# Side-chain swaps in a nanobody against a helix-turn-helix regulator

The target is a helix-turn-helix transcriptional regulator from an unclassified *Caballeronia*, possibly a single domain of it. The site is mainly helical, with adjoining loops.

Target sequence: MVDRKGAAKLLGKSLMTIAWLESNDPDFPAPFTLGKNNFYFLTNDLRAYVLKKAAQAKALKQQKMQAGSKT

Starting nanobody: QVQLVESGGGLVQAGGSLRLSCGASGTTDSINIMGWYRQASGKQRELVASIFRGGRTHYADSVKGRFTISRDNAKNTVYLQMNSLKPEDTAVYYCKAMRMRGDRLYHYWGQGTQVTVSS

Here is the predicted structure of the unmutated complex.
Amino acid sequence: MVDRKGAAKLLGKSLMTIAWLESNDPDFPAPFTLGKNNFYFLTNDLRAYVLKKAAQAKALKQQKMQAGSKT
Amino acid sequence: QVQLVESGGGLVQAGGSLRLSCGASGTTDSINIMGWYRQASGKQRELVASIFRGGRTHYADSVKGRFTISRDNAKNTVYLQMNSLKPEDTAVYYCKAMRMRGDRLYHYWGQGTQVTVSS
């Protein structure tokens, strides 16, 4: 598991981008706590998120290429 | 601690323009992320636009090309210029601020300002 700084490093994003994704992307993993005010992510959940986004991007690219070729 | 005050809402005809403002008080530091959300009657609150302290922006697809978010970091103030307004833009618009202090993420919301677009 990693904190927000660890999530930022793992995803190659800024700390504020992680905060924005937590708030605004429903696919982004919810942080959890083991008590106190420390919040964490499972590393596997972050990897699954990246895989989901890669699959969505591939599907969108294929959709755009098909729409363009139908004209 | 941090307080947000929206202004600039009102009634406007379709095709018109409004400019929303939101000032943050209770801190001297620049707010990391500021943004606008809206909630139409009977619907869930949705993101309209976000702006990072460094100037990076995000827009909902429904407002791209019509709305522009900007900020004045010295005043901790965020603006939303709304052009080519449509009746479907009618909602209560909320200012949001996000502030990171250490590892802690703080969220602040304004009271909301009504925007009504008549056809």
């Amino acid at each position: 598991m990693v904190d927000r700084k660890g999530a930022a490093k793992l995803l190659g994003k800024s700390l504020m981008t992680i905060a924005w994704l937590e708030s605004n992307d429903p696919d982004f993993p919810a942080p959890f706590t083991l008590g106190k005010n420390n919040f964490y992510f499972l590393t596997n959940d972050l990897r699954a998120y990246v895989l989901k986004k890669a699959a969505q991007a591939k599907a969108l690219k294929q959709q755009k290429m098909q729409a363009g070729s139908k004209t | 601690q941090v307080q947000l005050v929206e202004s600039g809402g009102g009634l406007v005809q379709a095709g018109g323009s409004l400019r929303l403002s939101c000032g943050a008080s209770g801190t001297t530091d620049s707010i990391n992320i500021m943004g606008w959300y809206r909630q139409a009657s009977g619907k869930q609150r949705e993101l309209v636009a976000s702006i990072f302290r460094g100037g990076r922006t995000h827009y909902a697809d429904s407002v791209k090309g019509r709305f522009t978010i900007s900020r004045d970091n010295a005043k901790n103030t965020v603006y939303l210029q709304m052009n080519s307004l449509k009746p479907e833009d009618t909602a209560v618009y909320y200012c949001k601020a996000m502030r990171m202090r250490g590892d802690r993420l703080y969220h602040y919301w304004g009271q909301g300002t009504q925007v009504t677009v008549s056809s």

All structures and binding effects here come from computer prediction, not laboratory measurement. Numbering is sequential along each chain. Each step makes paired swaps in the nanobody, starting from the running best, and is compared with it.

## 1. Asn32Arg/Leu105Met

Predicted binding is reduced. In CDR1, Arg32 keeps asparagine's contact with target Met16, while Met105 in CDR3 adds target Arg4 to leucine's contact with Ala19. Binder Ile33, Phe52 and Arg104 each lose a contact, however, which may outweigh that gain. The starting design stays.

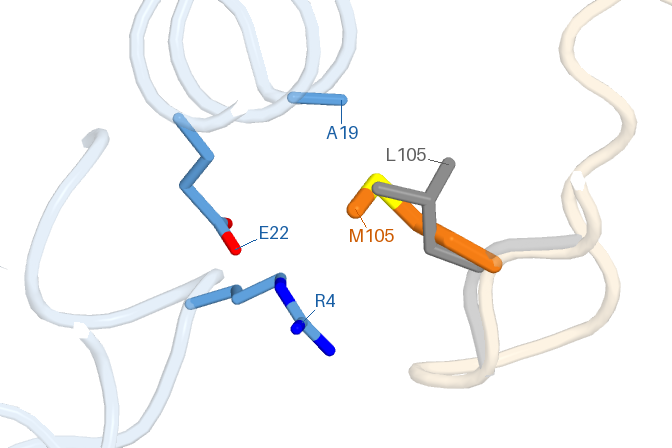
Leu105Met beside target Arg4, Ala19 and Glu22, with the old side chain gray, the new one orange and target residues blue. The close-ups each come from a single predicted structure, whose polar contacts are dashed; some don't hold up in repeat predictions, and the text doesn't count them.

## 2. Ser50Ala/Met100Gln

This pair is predicted to weaken binding greatly and is dropped. No reliable pose emerges. Alanine lacks the hydroxyl with which CDR2 Ser50 can hydrogen-bond to target Trp20, and glutamine brings a polar amide where CDR3 Met100 lies against hydrophobic target Leu15 and Met16. Either could be responsible.

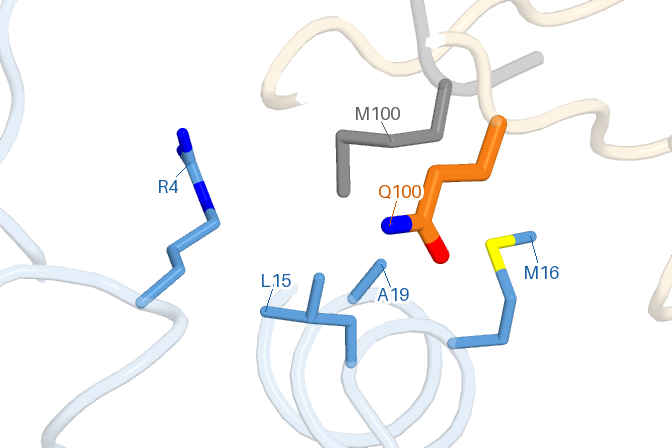
Met100Gln with target Arg4, Leu15, Met16 and Ala19.

## 3. Met98Val/Met100Leu

The variant is less likely to bind, by the model, and is set aside. In CDR3, the shorter Val98 loses methionine's hold on target Ala19 and Ser23, and Leu100 keeps only Leu15. Binder Lys96 gains a hydrogen bond to target Ser23, but this apparently cannot offset the thinner packing.

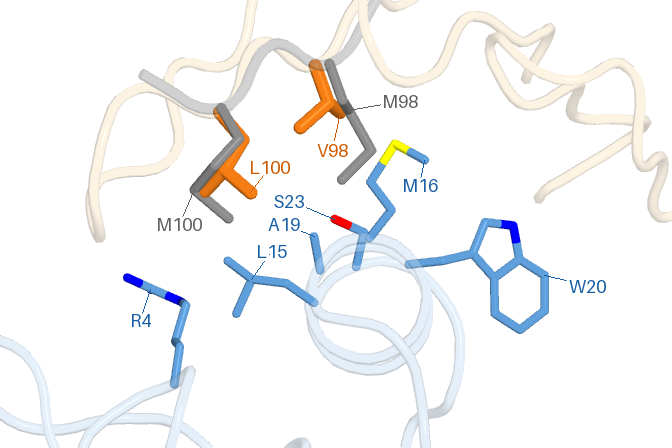
Met98Val/Met100Leu near target Leu15, Met16, Ala19 and Ser23.

## 4. Arg104Gln/Leu105Val

Predicted binding is essentially unchanged, so the running best stands. CDR3 Gln104 trades arginine's packing on target Asn37 for a hydrogen bond to its backbone. Val105 touches target Arg4 as well as Ala19, so a smaller hydrophobic residue seems tolerated.

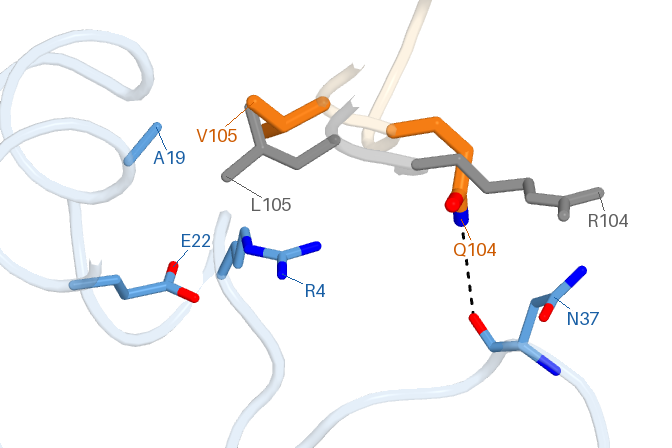
Arg104Gln/Leu105Val with target Arg4, Ala19, Glu22 and Asn37.

## 5. Ile33Tyr/Met100Asn

These swaps are predicted to destabilize the complex severely and are not kept. The model cannot place the variant with confidence. Tyrosine may be too bulky where CDR1 Ile33 meets target Met16 and Trp20, and asparagine, like glutamine earlier, may be too polar for position 100.

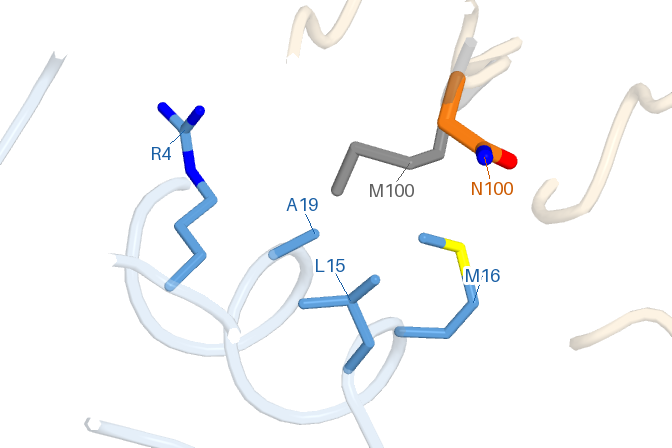
Met100Asn, laid onto the earlier pose, with target Leu15, Met16 and Ala19.

## 6. Met100Leu/Leu105Phe

The variant is expected to be a stronger binder and becomes the running best. Leu100 adds target Ala19 to Leu15 and Met16. Phe105 spreads across target Arg4, Leu15, Ile18, Ala19 and Glu22, where leucine reaches only Ala19. The ring plausibly covers exposed hydrophobic surface, though the swaps are not tested separately. Binder Asp103 also gains packing on target Arg4 and a hydrogen bond to the Phe39 backbone.

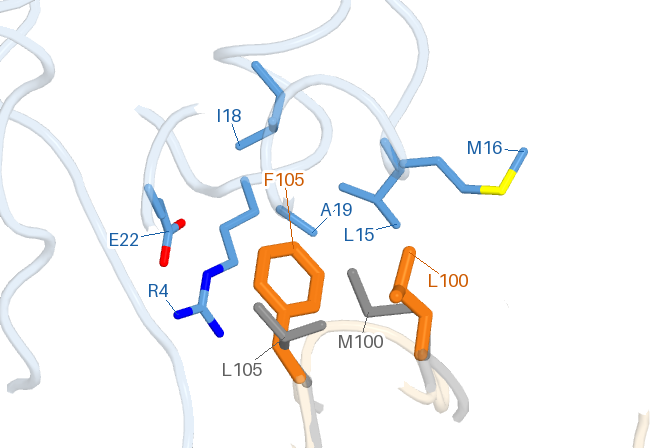
Met100Leu/Leu105Phe with target Arg4, Leu15, Met16, Ile18, Ala19 and Glu22.

## 7. Ser50Leu/Asp103Ile

Predicted binding is sharply reduced, and both swaps are discarded. The binder has no dependable placement. Leu50 cannot reproduce serine's hydrogen bond to target Trp20, and Ile103 in CDR3 lacks the carboxylate that probably bonds to the backbone of target Phe39.

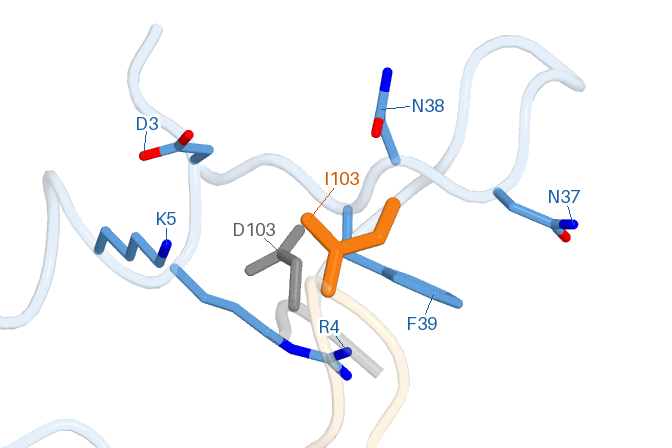
Asp103Ile, laid onto the earlier pose, near target Asp3, Arg4 and Phe39.

## 8. Asp103Glu/His107Ser

The pair is predicted to weaken binding and is not retained. Glu103 loses aspartate's links to target Arg4 and Phe39, instead touching Lys5 and approaching the like-charged Asp3. CDR3 Ser107 gives up histidine's faint contact with target Ser23. Binder Leu100 also slips off target Met16 and Ala19, suggesting that the loop has shifted.

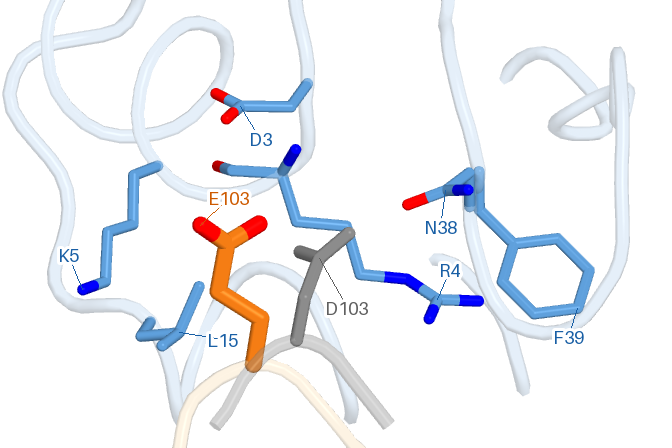
Asp103Glu with target Asp3, Arg4, Lys5 and Phe39.

## 9. Phe52Asn/Gly102Leu

By the model, this variant is far less likely to bind, so the running best holds. Its pose is unresolved. CDR2 Phe52 spans target Met16, Thr17 and Trp20, a surface that small, polar asparagine probably cannot cover. Leucine may also crowd CDR3 where Gly102 grazes target Leu15.

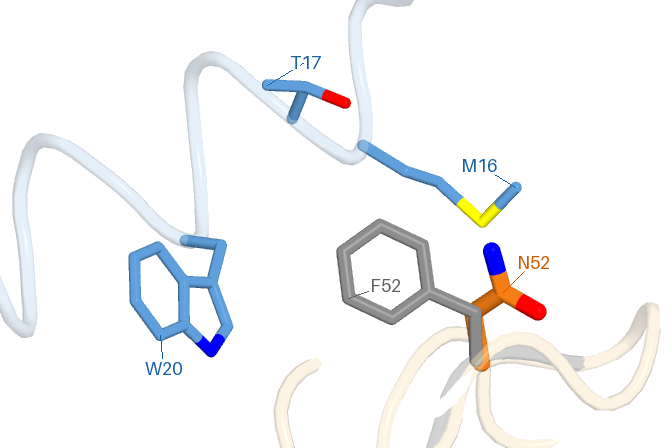
Phe52Asn, laid onto the earlier pose, with target Met16, Thr17 and Trp20.

## 10. Ile33Met/Phe52Ile

A much weaker binder is expected, and neither swap is kept. No trustworthy complex forms. Both original residues contact target Met16 and Trp20, and both replacements are hydrophobic, which suggests that this patch depends on shape as well.

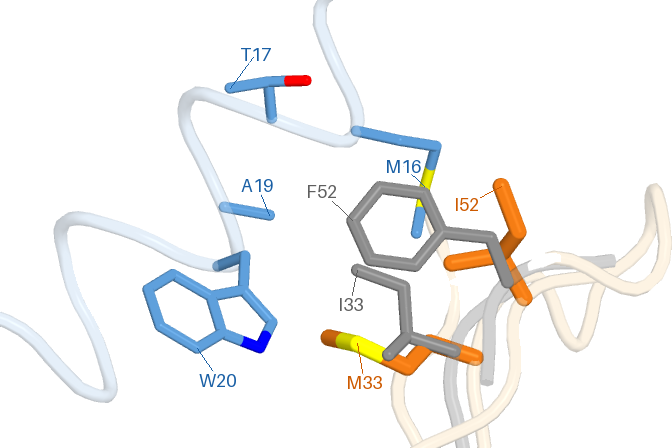
Ile33Met/Phe52Ile with target Met16, Thr17, Ala19 and Trp20.

## 11. Ser50Thr/Leu100Ile

These swaps are predicted to stabilize the complex and enter the running best. Thr50 preserves the hydrogen bond to target Trp20 and adds packing against it, plausibly through its extra methyl group. Ile100 keeps leucine's contacts with target Leu15, Met16 and Ala19. The gain, which belongs to the pair, comes despite binder Asp103 nearing the like-charged target Asp3.

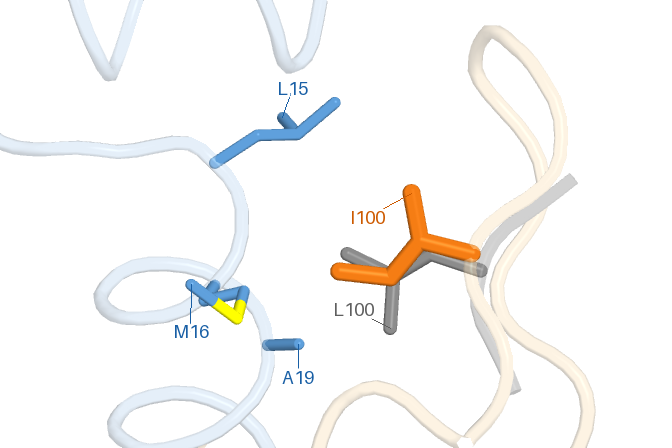
Leu100Ile with target Leu15, Met16 and Ala19.

## 12. Arg56Tyr/Arg104His

Predicted binding is about level, and the running best is unchanged. In CDR2, Tyr56 loses arginine's hydrogen bond to target Thr17. His104 hydrogen-bonds to target Asn37 and rests against it and Phe39, which arginine only brushes. Loss and gain may cancel.

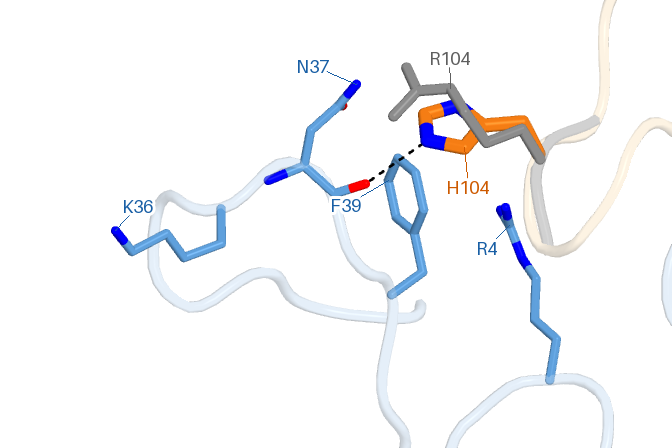
Arg104His with target Arg4, Lys36, Asn37 and Phe39.

## 13. Phe52Lys/Phe105Ser

The pair is predicted to weaken binding drastically and is abandoned. The model finds no convincing arrangement. Charged lysine replaces the ring on target Met16 and Trp20, and small serine replaces the ring on Leu15, Ile18 and Ala19, probably stripping both hydrophobic patches of cover.

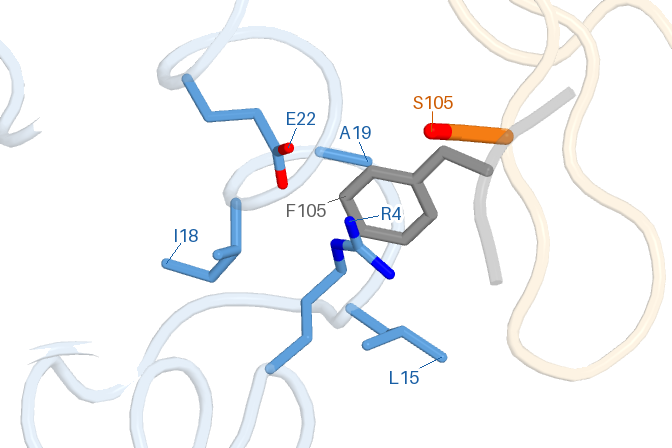
Phe105Ser with target Arg4, Leu15, Ile18, Ala19 and Glu22.

## 14. Met98Tyr/His107Gln

Predicted binding is greatly reduced, and the variant is dropped. Tyr98 keeps target Ser23 and hydrogen-bonds to Asn24, but loses methionine's contact with Ala19. Gln107 gains a hydrogen bond to target Ser23 while binder Lys96 loses its own. These exchanges do not readily explain so large a decline.

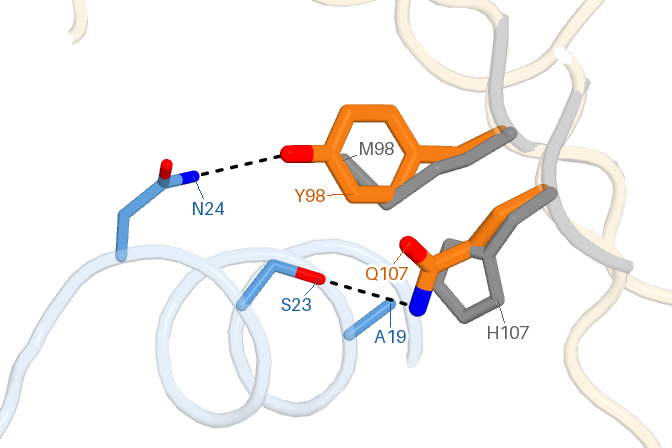
Met98Tyr/His107Gln with target Ala19, Ser23 and Asn24.

## 15. Ile33Val/Arg104Pro

This variant is expected to be a weaker binder and is not adopted. The shorter Val33 keeps target Met16 but loses Trp20, and binder Phe52 leaves target Thr17. Pro104 lies against target Asn37, while binder Asp103 exchanges its backbone hydrogen bond to target Arg4 for a salt bridge. Lost packing or a proline-constrained loop may be the cost.

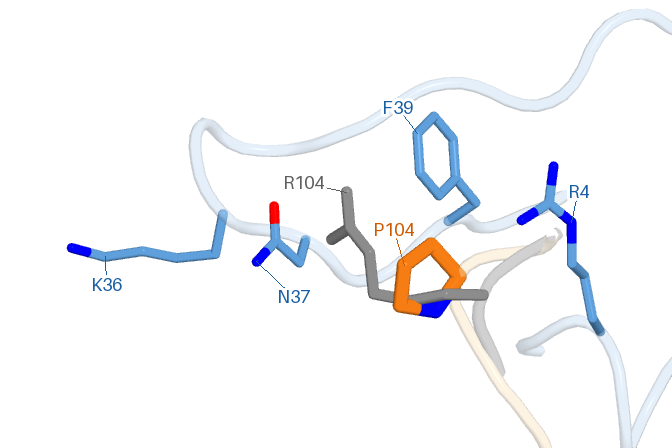
Arg104Pro with target Arg4, Lys36, Asn37 and Phe39.

## 16. Thr50Ser/Met98Gly

The swaps are predicted to destabilize the complex, leaving the running best in place. Ser50 still hydrogen-bonds to target Trp20 but no longer packs against it. Gly98 has no side chain to reach target Ala19 or Ser23, and binder Asp103 loses its bond to target Phe39. Reduced packing is a likely cause.

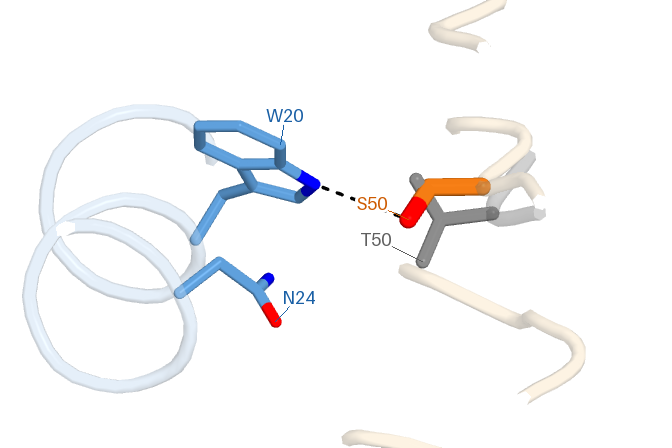
Thr50Ser with target Trp20 and Asn24.

## 17. Ile100Leu/Phe105Tyr

The variant is much less likely to bind, by the model, and is discarded. Tyr105 hydrogen-bonds to target Glu22 and the Ala19 backbone but leaves Leu15 and Ile18, while Leu100 loses Ala19. Binder Lys96 and Asp103 also lose hydrogen bonds. Since leucine is accommodated in step 6, the added hydroxyl is the likelier cause, perhaps drawing the ring off its hydrophobic patch.

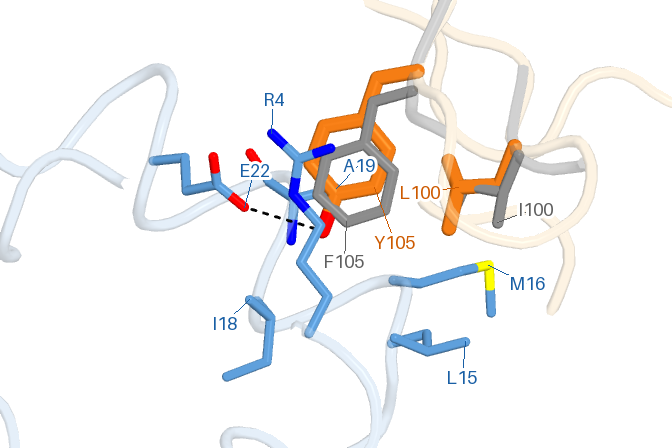
Ile100Leu/Phe105Tyr with target Arg4, Leu15, Met16, Ile18, Ala19 and Glu22.

## 18. Phe52Trp/Ile100Trp

Predicted binding is heavily reduced, and the running best remains. No well-defined pose is found. The two original side chains both sit against target Met16, and the larger indole rings may not fit around it.

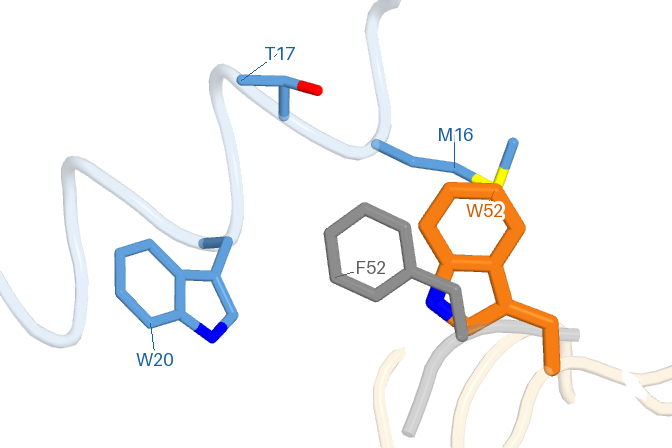
Phe52Trp with target Met16, Thr17 and Trp20.

## What the target wants from a binder

The best design comes from step 11 and carries Ser50Thr/Met100Ile/Leu105Phe relative to the start. It is expected to be a much stronger binder than the starting nanobody, with moderate confidence in the modelled interface.

Final sequence: QVQLVESGGGLVQAGGSLRLSCGASGTTDSINIMGWYRQASGKQRELVATIFRGGRTHYADSVKGRFTISRDNAKNTVYLQMNSLKPEDTAVYYCKAMRIRGDRFYHYWGQGTQVTVSS

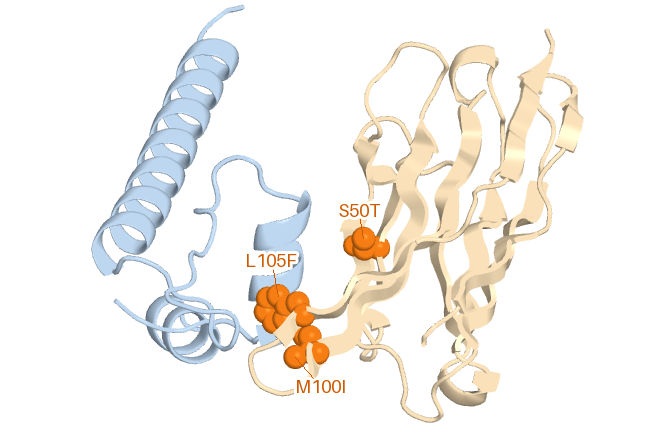
The final complex, with the target pale blue, the binder pale orange and the changed side chains as orange spheres.

Because swaps come in pairs, preferences at single positions are inferences. The predictions favor closely fitted hydrophobic cover of the target helix from Leu15 to Trp20. Around target Met16 and Trp20, that means binder Ile33, Phe52 and a small hydroxyl-bearing residue at 50, preferably threonine. Around target Leu15, Ile18 and Ala19, it means a branched aliphatic residue at binder 100 and phenylalanine at 105, with Met98 reaching toward target Ser23.

Polar contacts border this core: binder Tyr37 with target Asn24, Lys96 with target Ser23, and Asp103 with target Arg4 and Phe39. Binder positions 56 and 104 appear more tolerant, although the variant with proline at 104 fares worse.

The predictions disfavor polar or very bulky residues at binder 100, loss of the hydroxyl at 50, serine or tyrosine at 105, and every replacement tried for Ile33, Phe52, Met98 or Asp103. New hydrogen bonds do not appear to repay lost hydrophobic packing.